A glutamate sits partway along one helix of the target, a bacterial PLD phosphodiesterase domain-containing protein, between an acidic stretch and a patch of alanines, leucine and isoleucines. A helical minibinder of 68 residues faces this surface.

Target sequence: MRRVAMNNSKLFDNNSFYKAFECDLRRANQSVIIESPFITSRRMEHLLPILIKLRRKGVRVVVNTRNPEEHNEEYMIQAEEAVAAMQSIGIKVLYTVKHHRKLAIIDEGVLWEGSLNILSQGDSCEVMRRTYSNDLAEGMLRFIGASRWQR

Starting binder: GLEALERAFVKSQRQAYADLVRDFEAAGDSDDEVIKQIAGTYFEVQEKLRDDYGRLGKELEALIAAAQ

Computed backbone of the complex, before any changes:
Amino acid sequence: MRRVAMNNSKLFDNNSFYKAFECDLRRANQSVIIESPFITSRRMEHLLPILIKLRRKGVRVVVNTRNPEEHNEEYMIQAEEAVAAMQSIGIKVLYTVKHHRKLAIIDEGVLWEGSLNILSQGDSCEVMRRTYSNDLAEGMLRFIGASRWQR
Amino acid sequence: GLEALERAFVKSQRQAYADLVRDFEAAGDSDDEVIKQIAGTYFEVQEKLRDDYGRLGKELEALIAAAQ
Repeated sequence: MRRVAMNNSKLFDNNSFYKAFECDLRRANQSVIIESPFITSRRMEHLLPILIKLRRKGVRVVVNTRNPEEHNEEYMIQAEEAVAAMQSIGIKVLYTVKHHRKLAIIDEGVLWEGSLNILSQGDSCEVMRRTYSNDLAEGMLRFIGASRWQR
Repeated sequence: GLEALERAFVKSQRQAYADLVRDFEAAGDSDDEVIKQIAGTYFEVQEKLRDDYGRLGKELEALIAAAQ
């Protein structure tokens, strides 16, 4: 039966990921789903300008993350404050127990996946893959059960 | 007392959130640096409130313990 093909994919590291992801975010027209177990204030300061404009365009934005109570106190507080800021602009925030996925799905056709926490900062040796594929993006949406989040 | 300090802290946190909402609305189509500054201010204020409440709370607890 059909195998997954890596059409239109590209690899990014911790130096090249952030700018490329932000460019993709700015181009979103329908929906953005982000999965990141950690969220930091510094990262959110950088992303909120982009996200508020998406929300004002009517782009649906959903963030799935680890429940803040699962973090140590420092990360718990940052996550709570960042979640409040995201909710203030109409982002739907969901919690998953023991969340550890690092994914973003833009317009059901751009799939980001890899080792970097998308909503926190890191300078470690990491890899992210961006794939332009409706099949792979929709497959991931089904796998993580994300279709019901956007309602 | 400790209860009054906690109420003041919660009130200040709620004000910081209300300021964020108001400032985002007022900013409208402002450029990214303005929005980034509004968000940065919110996070910075929250950090200062946590630091101030933590320090004052410990000082008040020590005074209460010394008075017993």

All structures and outcomes here are computed rather than measured. Each candidate is compared with its parent, the best design up to that point.

## Candidate 1

Does G to K at position 57 reduce the binder's affinity for the target?

Prediction: No, affinity seems to increase. Glycine makes no lasting contact, while lysine grazes the target's E73. Opposite charges may help, as may removing a flexible glycine from the binder's second helix. K57 is carried forward.

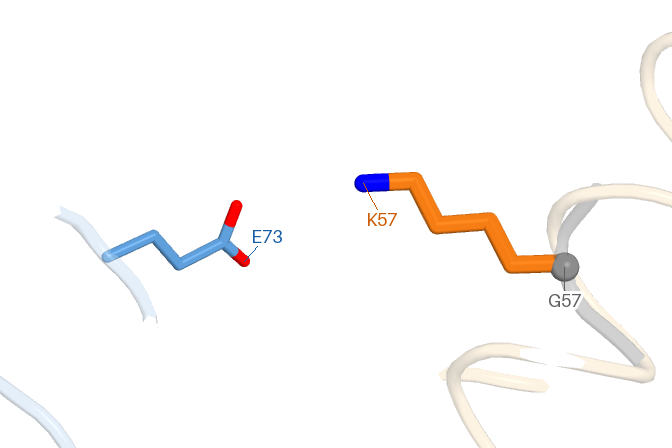
G to K at position 57 near target E73, with the old binder overlaid on the new pose (old side chain gray, new orange, target residues blue). These views use one predicted model apiece and draw its polar contacts as dashes; the discussion ignores those that don't recur across predictions.

## Candidate 2

Is the variant with R to V at position 50 a stronger binder?

Prediction: No, it is far weaker. The arginine, in the second helix, lies against the target's I77 and forms a salt bridge with its E81. Valine has neither the reach nor the charge, which may explain why no reliable complex emerges.

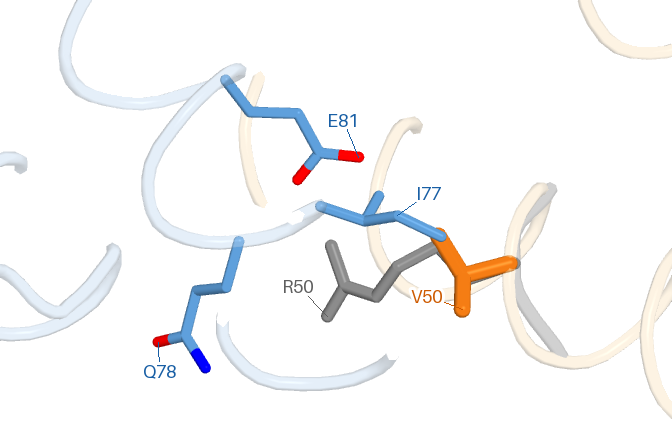
R to V at position 50, overlaid on the parent's pose, with target I77, Q78 and E81.

## Candidate 3

Does F to L at position 43 hurt binding?

Prediction: Yes, badly. This second-helix phenylalanine nestles between two target helices, touching S41, M44, E45, L48, A82 and A85. With leucine the binder's placement becomes uncertain, suggesting that hydrophobicity alone is insufficient.

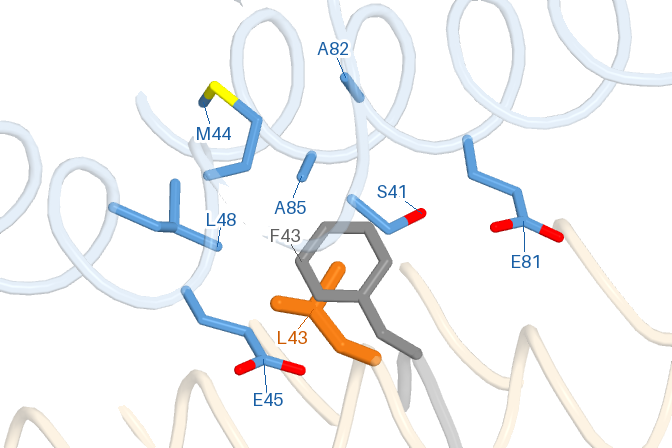
F to L at position 43 among target S41, M44, E45, L48, A82 and A85.

## Candidate 4

Does F to E at position 43 reduce affinity?

Prediction: Yes, affinity seems to fall sharply. The model finds no dependable binding arrangement. Glutamate would bring a negative charge against the target's nonpolar M44 and L48, probably also repelling its E45 and E81.

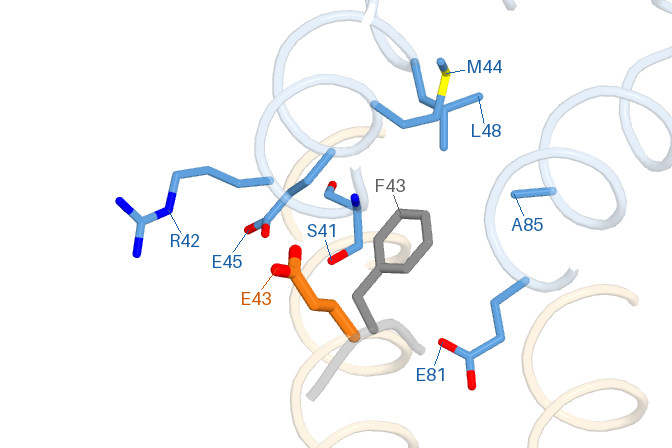
F to E at position 43, overlaid on the parent's pose, with target M44, E45, L48 and E81.

## Candidate 5

Does R to N at position 50 make a stronger binder?

Prediction: No, a much weaker one, without a settled position on the target. Asparagine is polar, but like valine it is short and neutral, so losing the salt bridge to the target's E81 plausibly explains both results.

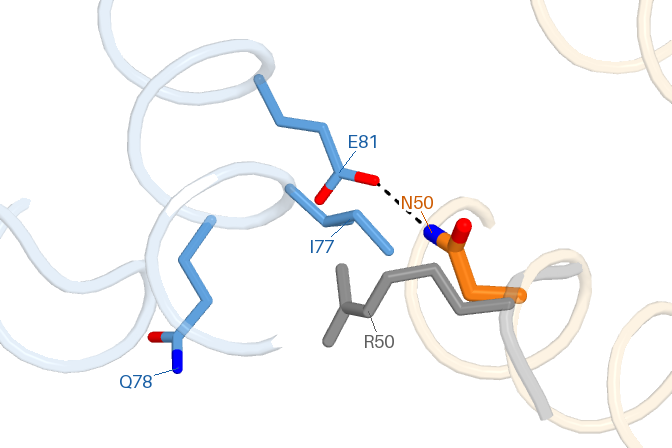
R to N at position 50 beside target I77, Q78 and E81.

## Candidate 6

Does F to Y at position 24 hurt binding?

Prediction: Yes, it does. In the first helix, phenylalanine rests on the target's I52 and I89, and its backbone hydrogen-bonds to target R56. Tyrosine's added hydroxyl may fit poorly among nonpolar neighbours, though the modelled complex is too uncertain to show this.

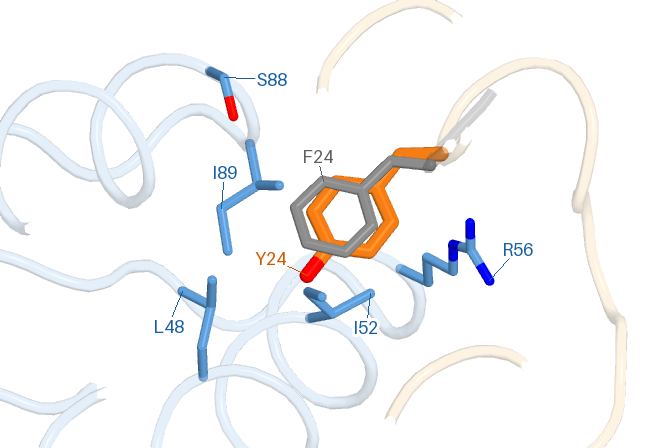
F to Y at position 24 near target I52, R56 and I89.

## Candidate 7

Does A to Y at position 39 lower affinity?

Prediction: Yes, affinity seems to drop greatly. Alanine's methyl group, on the second helix, meets the target's L48. The tyrosine variant cannot be placed reliably, probably because a ring needs more room than this close approach allows.

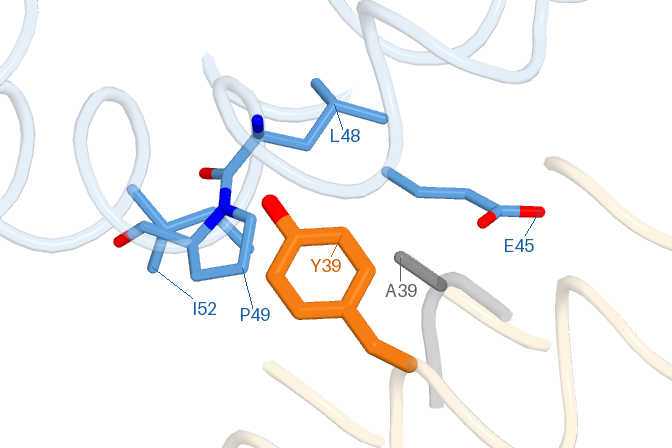
A to Y at position 39 with target E45, L48, P49 and I52.

## Candidate 8

Is the variant with V to R at position 10 a stronger binder?

Prediction: Yes, far stronger. Valine has no consistent partner, whereas arginine reaches from the first helix to form a salt bridge with the target's E80. That pairing apparently outweighs some lost packing at binder positions 35, 43 and 50. R10 joins the parent.

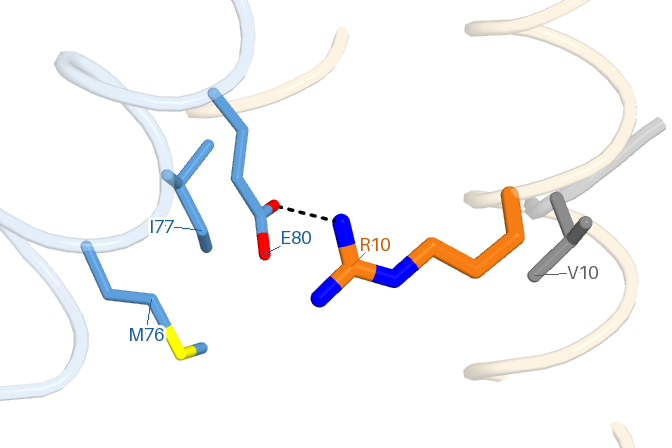
V to R at position 10 near target M76, I77 and E80.

## Candidate 9

Does Y to T at position 17 hurt binding?

Prediction: No, it helps. Tyrosine lies against the target's A84 and S88, which threonine only brushes. The binder's V21 now meets S88, although its F43 leaves target A85. A smaller side chain may let the first helix settle more comfortably. T17 is kept.

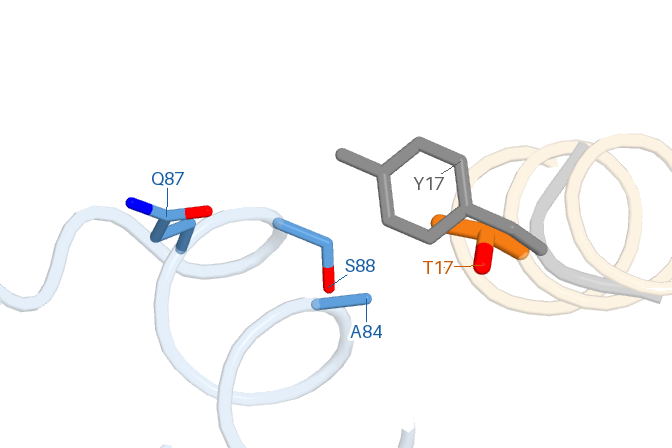
Y to T at position 17 beside target A84, Q87 and S88.

## Candidate 10

Does Y to R at position 42 reduce affinity?

Prediction: Yes, affinity seems to decrease. This second-helix tyrosine covers the target's E81 and A85 and hydrogen-bonds to the E81 backbone. Arginine holds no contact, despite the nearby acid. Binder Q13 picks up E81, but packing lost at binder positions 20, 24 and 39 probably adds to the cost.

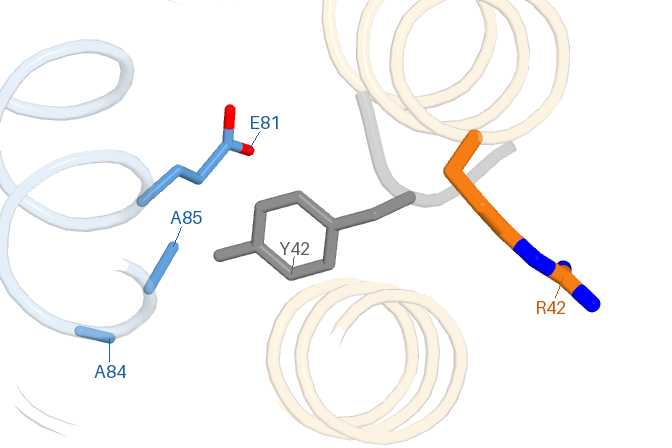
Y to R at position 42 with target E81, A84 and A85.

## Candidate 11

Does G to Y at position 28 make a stronger binder?

Prediction: No, it binds about as well. This loop position keeps its backbone hydrogen bond to the target's R56, and the ring now leans on that arginine without evident benefit. The parent retains glycine.

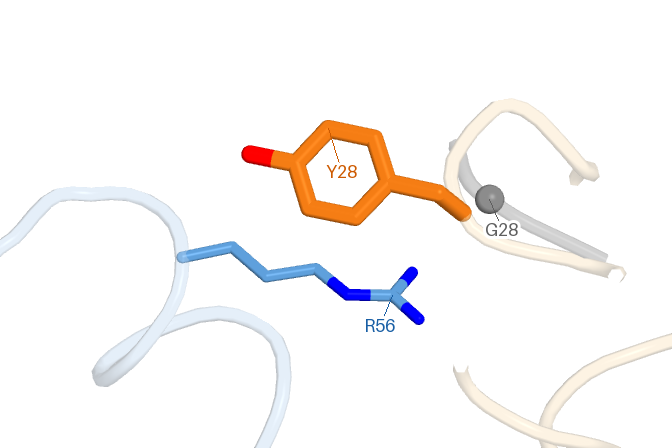
G to Y at position 28 next to target R56.

## Candidate 12

Does Q to R at position 46 hurt binding?

Prediction: Yes, binding suffers. Both side chains touch the target's E81 from the second helix, but arginine gains no salt bridge, and the binder's Y42 stops packing against E81. Crowding is a possible cause.

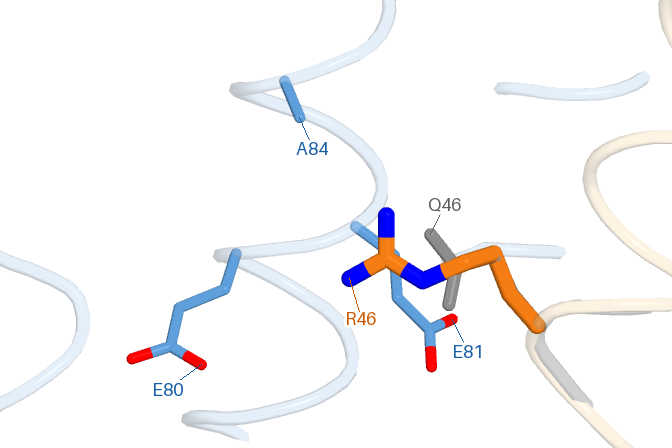
Q to R at position 46 near target E80, E81 and A84.

## Candidate 13

Does K to R at position 57 lower affinity?

Prediction: No, affinity seems steady. In the current parent, lysine forms a salt bridge with the target's E73. Arginine makes no persistent contact, suggesting that this bridge itself contributes little. Lysine stays.

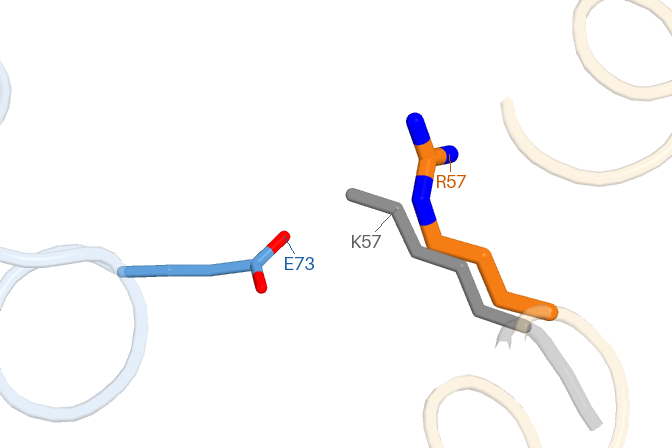
K to R at position 57 beside target E73.

## Candidate 14

Is the variant with L to S at position 20 and D to N at position 29 a stronger binder?

Prediction: No, it is far weaker. Serine gives up the first-helix leucine's contact with target A85, while loop position 29 skims target R56 either way. The binder's F24 also loses its backbone hydrogen bond to R56. Lost hydrophobic packing is plausible, but neither replacement is tested alone.

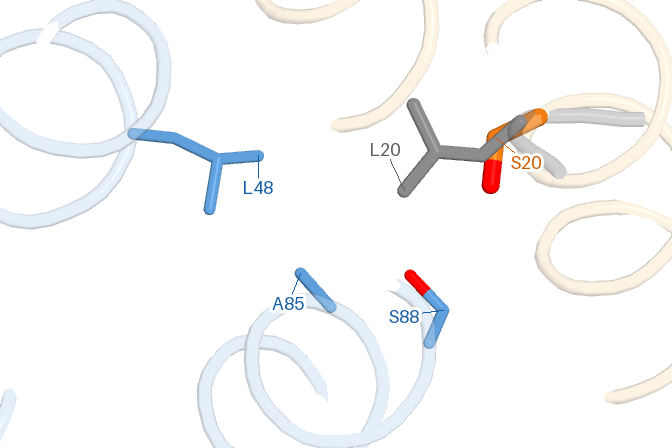
L to S at position 20 with target L48, A85 and S88.

## Candidate 15

Do R to L at position 10 and F to L at position 43 hurt binding?

Prediction: Yes, severely, and no trustworthy complex results. The pair removes the charge that meets target E80 and the ring that meets target M44 and its neighbours. Leucine at 43 is already damaging alone in candidate 3, so position 10's share is unclear.

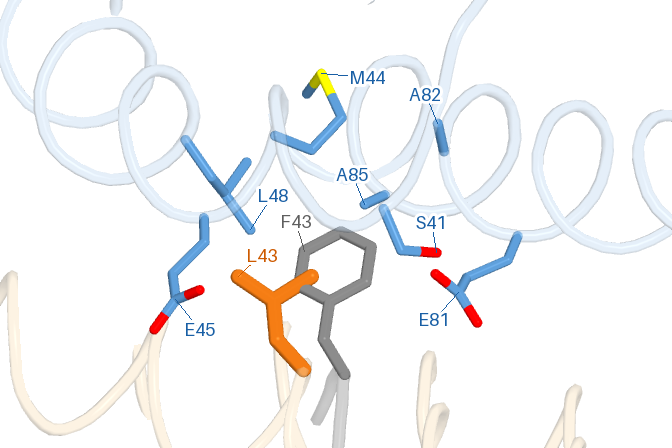
F to L at position 43 near target S41, M44, E45, E81 and A82.

## Candidate 16

Do F to L at position 24 and G to L at position 54 reduce affinity?

Prediction: No, affinity seems to rise. Binder L24 keeps the contact with target I52 and the backbone bond to R56, but loses target L48 and I89. In the second helix, L54 rests on target E73, E74 and I77, where glycine holds nothing. That added packing may help, though the two effects cannot be separated. Both replacements are carried forward.

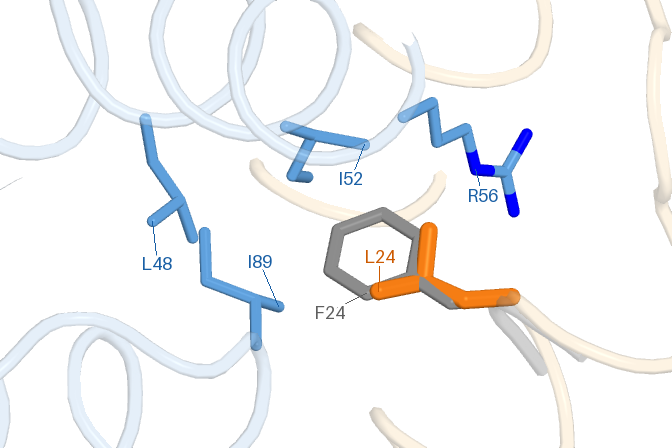
F to L at position 24 among target L48, I52, R56 and I89.

## Candidate 17

Does F to I at position 43 make a stronger binder?

Prediction: No, it binds about equally well. Of phenylalanine's target partners, S41, M44, E45 and L48, isoleucine retains only M44, while binder R50 gains a hydrogen bond to S41. The contacts do not explain why isoleucine is tolerated when leucine is not; its shape or the changed parent may matter. F43 stays.

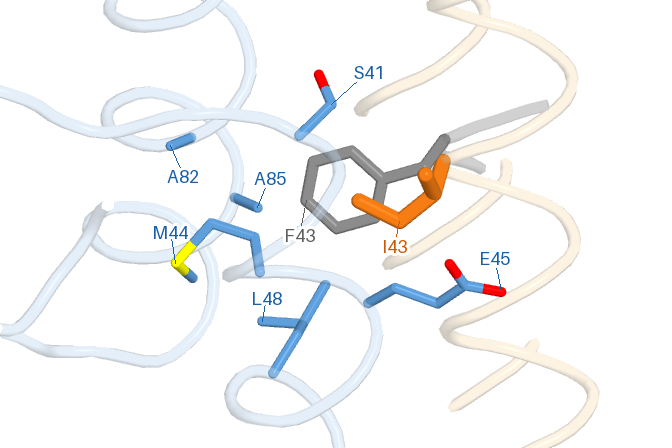
F to I at position 43 with target S41, M44, E45 and L48.

## What the predictions favor

Candidate 16 is the best design overall, predicted to bind far better than the start. It carries R10, T17, L24, L54 and K57.

Final binder: GLEALERAFRKSQRQATADLVRDLEAAGDSDDEVIKQIAGTYFEVQEKLRDDYLRLKKELEALIAAAQ

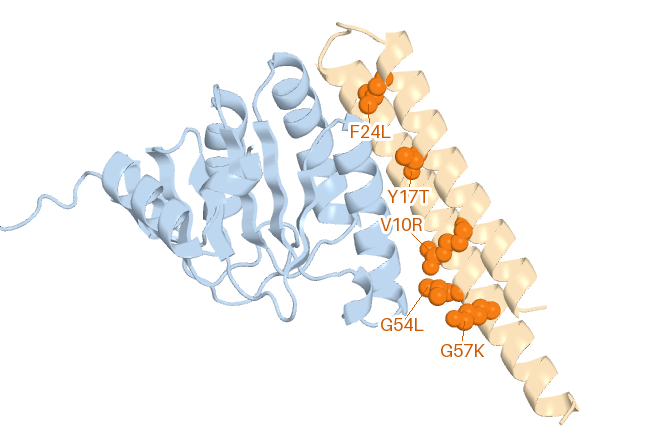
The final complex, with the target pale blue, the binder pale orange and side chains that differ from the start as orange spheres.

The predictions favor long, positive side chains at binder positions 10 and 50, where arginines pair with the target's E80 and E81. Either lysine or arginine serves at 57. Extra charge is unhelpful at 42 and 46, where tyrosine and glutamine fare better than arginine.

Across the nonpolar patch, they favor a small alanine at binder position 39, threonine over tyrosine at 17, and phenylalanine at 43, with isoleucine tolerated in the final design. Leucines at 20, 24 and 54 also appear suitable, although that evidence comes from paired replacements. The choices to avoid are short neutral residues at 50, bulk at 39, leucine or glutamate at 43, tyrosine at 24 and probably a small polar residue at 20.